Student: The target is the putative HNH nuclease YajD, from Bacillota: MLKSCAYCGGIHKHGQRCPSKPAATKKTTYIDRFRWSRAWKSKRAYIADRDKHLCQVCLRNLHNTQIQYNFIDLEVHHIEPIADAWDKRLDDDNLISLCRYHHELAEKGLITKDKLKNIIRESTPGVLD

The starting minibinder is: NENENPNETEAEYQRRMLGKGMALLIEMLMDAIARARAAGISPKDSPLVRRMAKDTVAFSKIILAKQ

Computed backbone of the complex, before any changes:
Amino acid sequence: MLKSCAYCGGIHKHGQRCPSKPAATKKTTYIDRFRWSRAWKSKRAYIADRDKHLCQVCLRNLHNTQIQYNFIDLEVHHIEPIADAWDKRLDDDNLISLCRYHHELAEKGLITKDKLKNIIRESTPGVLD
Amino acid sequence: NENENPNETEAEYQRRMLGKGMALLIEMLMDAIARARAAGISPKDSPLVRRMAKDTVAFSKIILAKQ
Repeated sequence: MLKSCAYCGGIHKHGQRCPSKPAATKKTTYIDRFRWSRAWKSKRAYIADRDKHLCQVCLRNLHNTQIQYNFIDLEVHHIEPIADAWDKRLDDDNLISLCRYHHELAEKGLITKDKLKNIIRESTPGVLD
Repeated sequence: NENENPNETEAEYQRRMLGKGMALLIEMLMDAIARARAAGISPKDSPLVRRMAKDTVAFSKIILAKQ
């Protein structure tokens, strides 16, 4: 990638891009590699099936729901983010199907992690603390 | 293996999920209609049937607009 100035070998400081060499994509993170993995793609599809292909917050008419039976633009959301809880990245009780709107609210903390965990716990037969 | 498609693009995945969601909603609607009739309620008077039908129509329009 950088053939002519390793570590800004004479022309620029660390943290600056070479003026003559536009930066390519800097690096692939371990989170990116996980999201590309077969394990994640299989789990994502399993969770979508578990959730009946519906946004679980919309289904319960929570947080400004406009369409209760919402199956459009669903994403499988990590309740505890991958960066904060790597060991839970494939745990069924850390994963929930949300529409784009409620996914954004969850990421902003406007829907609490505890609320989302309670939703999944209530919908999973035989699972109690 | 329906859970393992290494060549499936994100667009193909989303289309597959959309098809499954619509099919499940229609199945749930037909079940709600049957339950209303079993209870002696006209399906048109069941709040559950009315909401599912309304949501199904709304999404059908969104899907057709993306064609």

Tutor: All structures, and all verdicts on whether binding rises, falls or holds, are computed rather than measured.

Student: I can only afford mutations that improve binding. Does R51Y qualify? The binder's R51, in helix 2, rests against the target's Q68 and Y69.

Tutor: It doesn't; predicted binding is flat, so the starting design remains the current lead. The tyrosine makes no lasting contact, suggesting that the arginine's packing is dispensable.

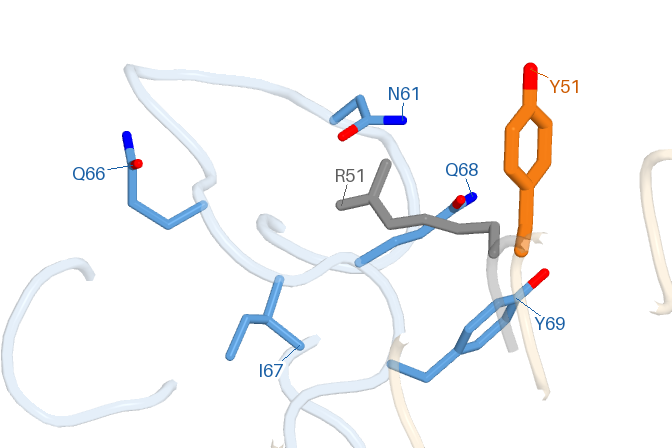
R51Y near the target's Q68 and Y69, with the old side chain gray, the new one orange and target residues blue. In every panel, a dashed line is a polar contact in that particular model; the text goes by what most predictions agree on, which may be fewer bonds.

Student: L18, in binder helix 1, touches the target's F71. Does L18Y strengthen or weaken the complex?

Tutor: Neither, by prediction. The tyrosine reaches the target's I72 as well as F71, but the extra contact apparently adds little.

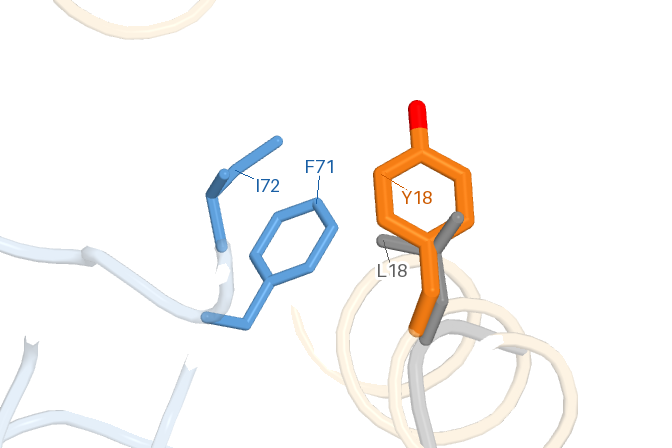
L18Y beside the target's F71 and I72.

Student: M52, in binder helix 2, lies against the target's Y69. Does M52E bind more tightly or more loosely than the current lead?

Tutor: Far more loosely, the predictions say, and the binder cannot be placed reliably. Burying a charge against an aromatic ring is probably costly.

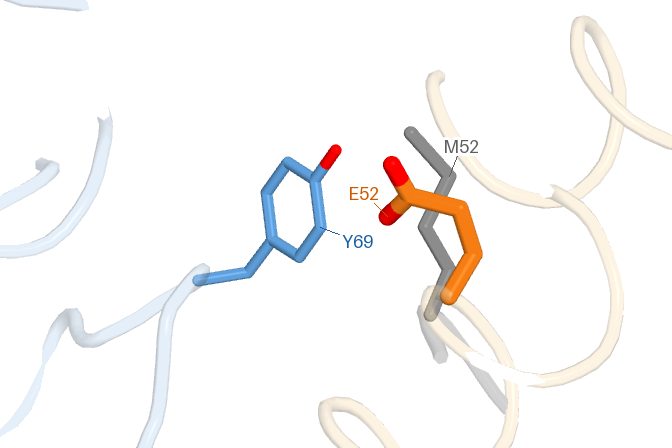
M52E overlaid on the earlier pose, beside the target's Y69.

Student: Should I prioritize G21V? This helix 1 glycine only grazes the target's H53 and F71.

Tutor: No; predicted binding falls sharply, with no convincing arrangement of the complex. Glycine likely lets the helix approach closely, leaving no room for a branched side chain.

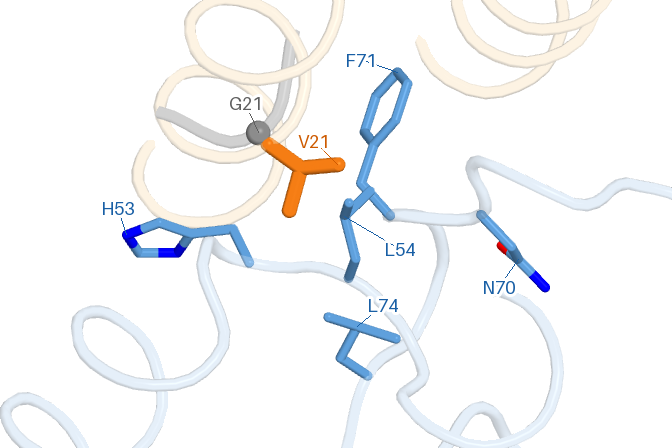
G21V overlaid on the earlier pose, near the target's H53, L54 and F71.

Student: Is L24M tolerated without loss of affinity? This helix 1 leucine meets the target's K52 and H53.

Tutor: Yes, and predicted affinity even improves, making this candidate the current lead. Methionine keeps only the contact with the target's K52, so the contacts don't explain the gain.

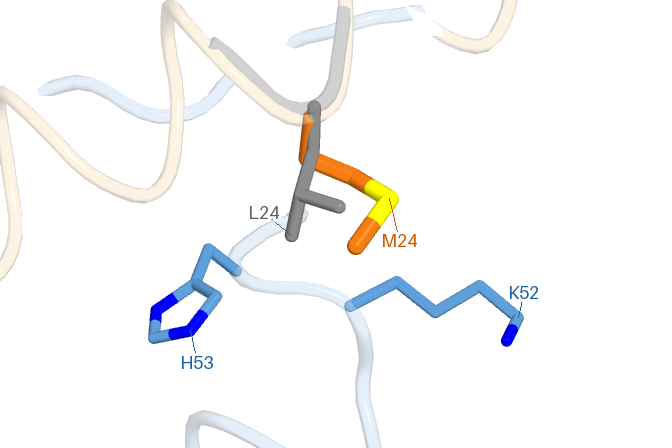
L24M beside the target's K52 and H53.

Student: Does N3D+K20G earn a place in my budget? The binder's loop residue N3 brushes the target's A45, and its K20, in helix 1, leans on the target's H53.

Tutor: It doesn't; modelled binding goes down. The aspartate finds no stable partner, and the glycine scarcely reaches H53. Lost packing or a floppier helix could be responsible, but the two effects aren't separated.

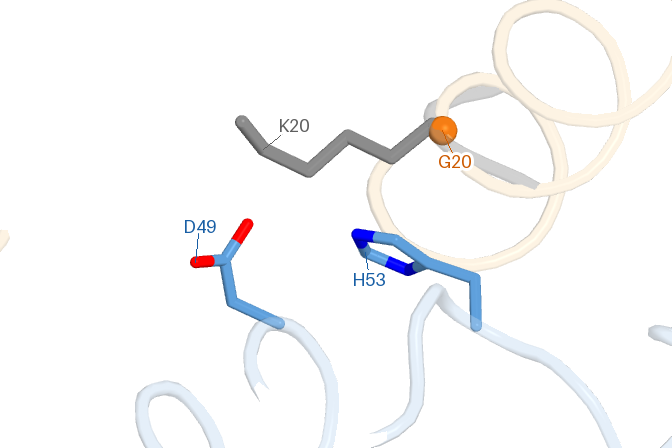
K20G near the target's D49 and H53.

Student: The binder's P6 sits in a loop without a regular target contact. Does P6E strengthen or weaken the complex?

Tutor: It is predicted to do neither. The glutamate just skims the target's R38, probably too loosely for their opposite charges to matter.

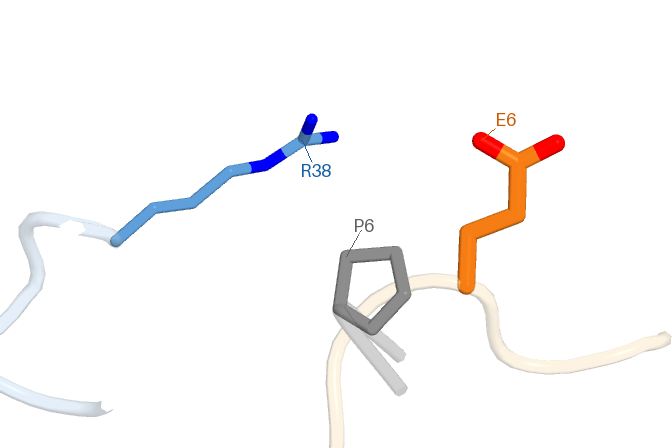
P6E near the target's R38.

Student: Y13, in binder helix 1, covers the target's R44 and A45, while I63, in binder helix 2, touches the target's F71. Is Y13D+I63Y tighter or looser than the current lead?

Tutor: Much looser in the predictions, with no dependable binding geometry. Losing the ring at position 13 or adding bulk at 63 could be the cause; this candidate alone cannot say which.

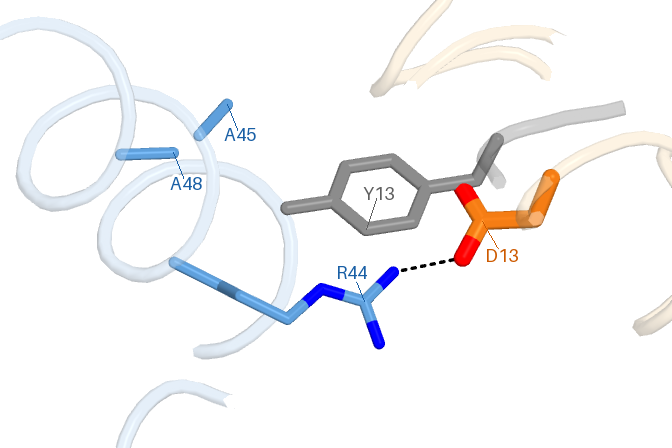
Y13D beside the target's R44, A45 and A48.

Student: E10, in binder helix 1, forms a salt bridge with the target's R44. Should E10Q be a priority?

Tutor: No; computed binding falls. The new glutamine hydrogen-bonds to the target's E75, and the binder's Q14 gains bonds to E75 and the target's L74 backbone. These apparently cannot replace the charge pair.

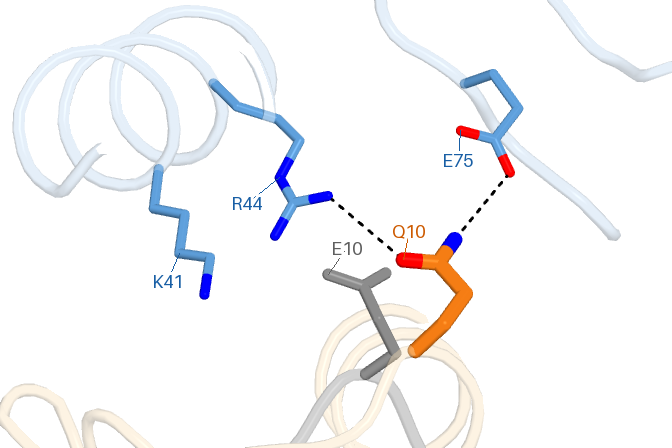
E10Q near the target's K41, R44 and E75.

Student: Is M52A tolerated, shortening the methionine that lies on the target's Y69?

Tutor: No, predicted affinity drops. Alanine still touches Y69, and the binder's M24 picks up the target's L54, but a lone methyl group probably covers the ring too poorly.

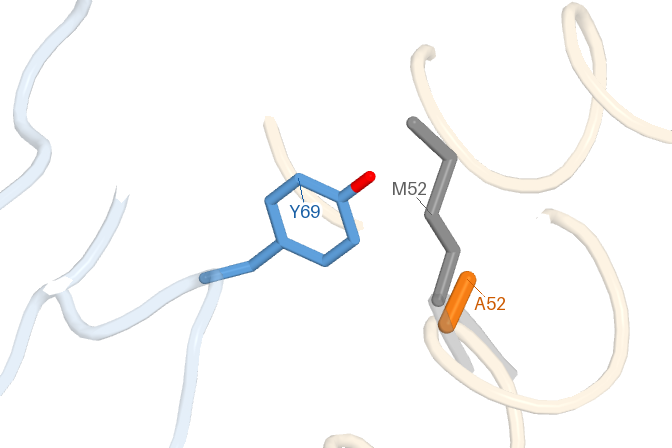
M52A beside the target's Y69.

Student: Does I63Y alone qualify as an improvement? That isoleucine contacts the target's F71.

Tutor: It doesn't; expected binding stays level, although the tyrosine holds no persistent contact. This points to Y13D as the likely source of the earlier pair's large loss.

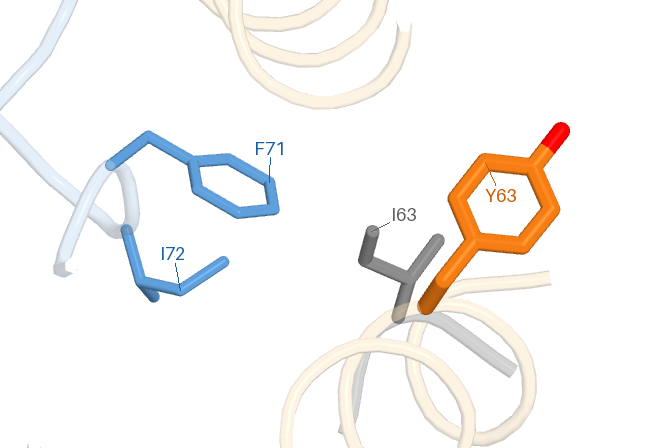
I63Y near the target's F71 and I72.

Student: The binder's M24 touches the target's K52, and the binder's R51 meets the target's Q68 and Y69. Does M24S+R51Q strengthen or weaken the complex?

Tutor: Neither, as modelled, so the current lead still carries only L24M. Serine hydrogen-bonds to the K52 backbone and glutamine stays against Y69. The new bond may offset lost packing.

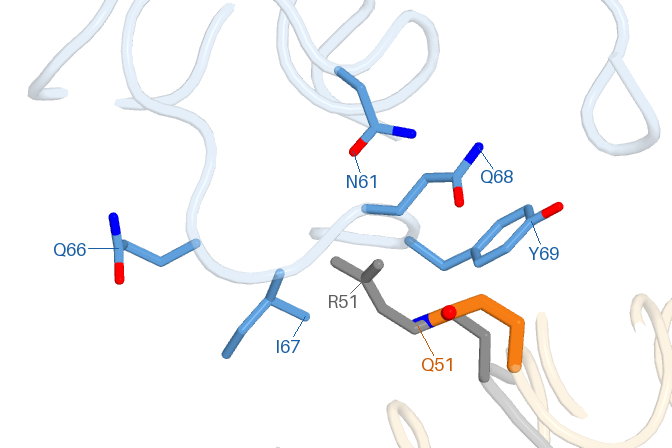
R51Q near the target's Q66, Q68 and Y69.

Student: F59, in binder helix 2, contacts the target's I67, N70, F71 and I72. Does F59D bind more tightly or more loosely?

Tutor: Far more tightly, by prediction, and it joins L24M in the current lead. Aspartate still touches F71 and I72, while the binder's R51 gains a hydrogen bond to the target's Q68. Perhaps the bulky ring kept the helix from settling, despite all its contacts.

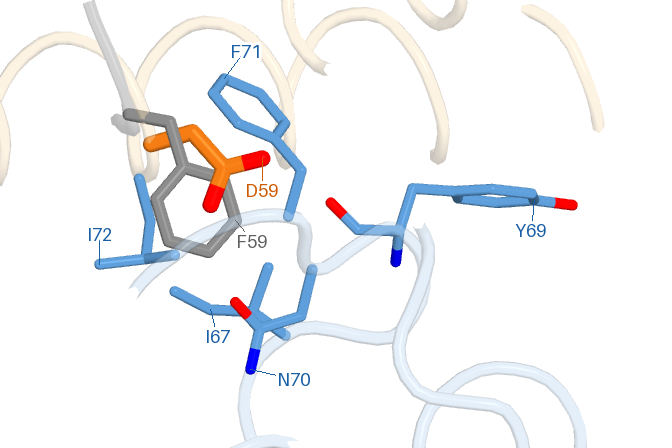
F59D among the target's I67, N70, F71 and I72.

Student: Should I prioritize M52W+I62M? In binder helix 2, M52 rests on the target's Y69, and I62 on the target's I72.

Tutor: No; predicted binding falls steeply. Tryptophan hardly reaches Y69, while the new methionine retains I72. The binder's D55 adds packing against the target's Q68, but the binder's K66 nears the target's like-charged R100. A poor tryptophan fit would agree with the other losses at position 52, though neither mutation is isolated.

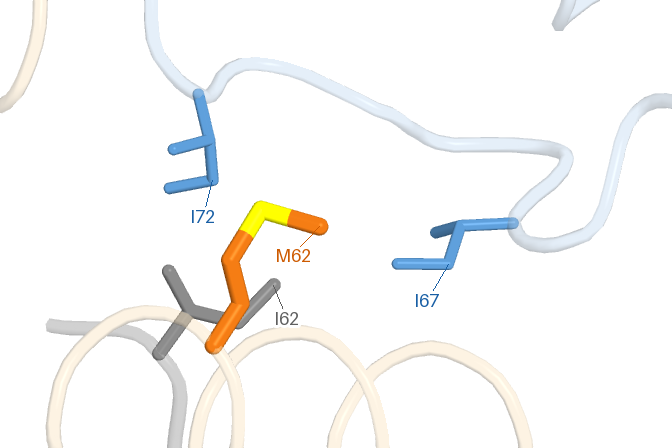
I62M beside the target's I67 and I72.

Student: Is L18E+D59G tolerated? The binder's L18 and D59 both touch the target's F71, and D59 also meets the target's I72.

Tutor: Yes, and computed affinity even improves, so both enter the current lead. Glutamate lies against I72 and hydrogen-bonds to the backbone of the target's D73, despite their like charges. Glycine only brushes F71 and I72, and the binder's M17, R51 and A58 respectively lose packing with the target's H53, the bond to Q68 and packing with I67. The backbone bond or extra room at 59 may outweigh those losses, but neither mutation can be credited alone.

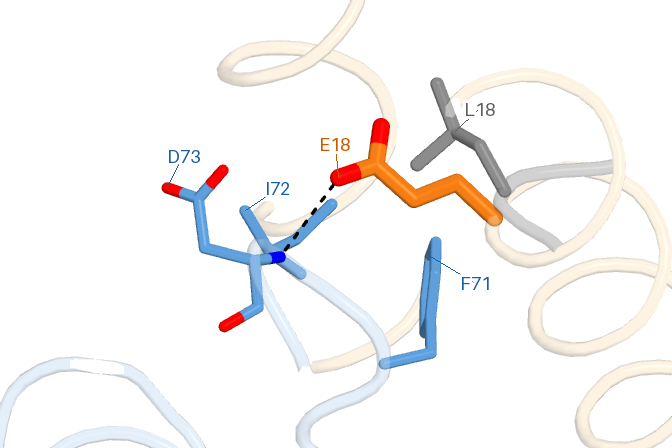
L18E near the target's F71, I72 and D73.

Student: Does L25D+M28V qualify for my budget? In binder helix 1, L25 sits against the target's Y69 and F71, and M28 against the target's L54 and Y69.

Tutor: It doesn't; predicted binding plunges, and no trustworthy complex emerges. A charge between two aromatic rings is a plausible cause, though the shorter valine may contribute.

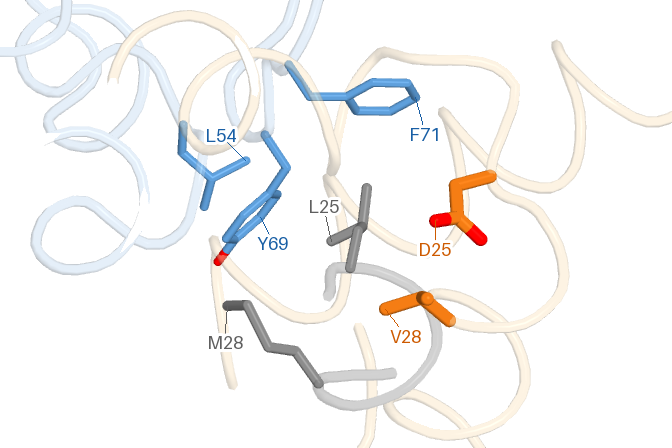
L25D+M28V overlaid on the earlier pose, near the target's L54, Y69 and F71.

Student: Which candidate comes out best overall?

Tutor: The one carrying L18E+L24M+F59G relative to the start. It is predicted to bind far better than the starting design, with a confidently modelled interface: NENENPNETEAEYQRRMEGKGMAMLIEMLMDAIARARAAGISPKDSPLVRRMAKDTVAGSKIILAKQ

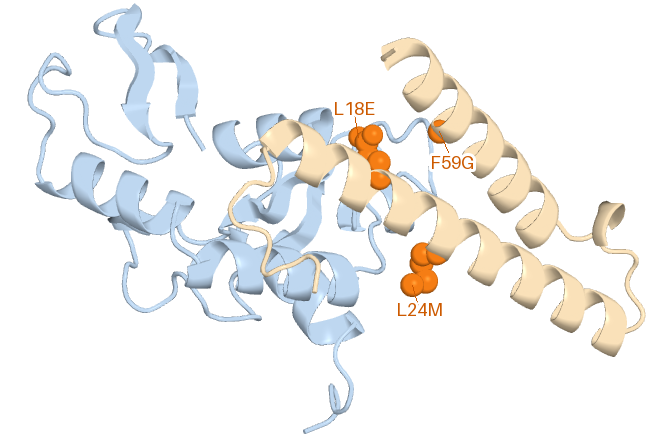
The final complex, with the target pale blue, the binder pale orange and side chains that differ from the start as orange spheres.

Student: What does this target want from a binder?

Tutor: The predictions favor nonpolar cover for the target's Y69 and F71, supplied by the binder's M22, L25, M28 and M52, with the binder's D55 hydrogen-bonding to the neighboring target backbone. Methionine fares best of the residues tried at binder position 52. Small size is favored too: glycine at 21, and aspartate or, together with E18, glycine at 59.

Toward the target's R44, they favor a negative charge at binder position 10 and probably an aromatic ring at 13. Methionine beats leucine at 24, while 6, 51 and 63 accept the substitutions tried.

They argue against valine at 21, phenylalanine at 59, neutralizing E10, and charging or shortening M52. On the less certain evidence of paired mutations, they also discourage tryptophan at 52, aspartate at 25 and removing the binder's K20 side chain.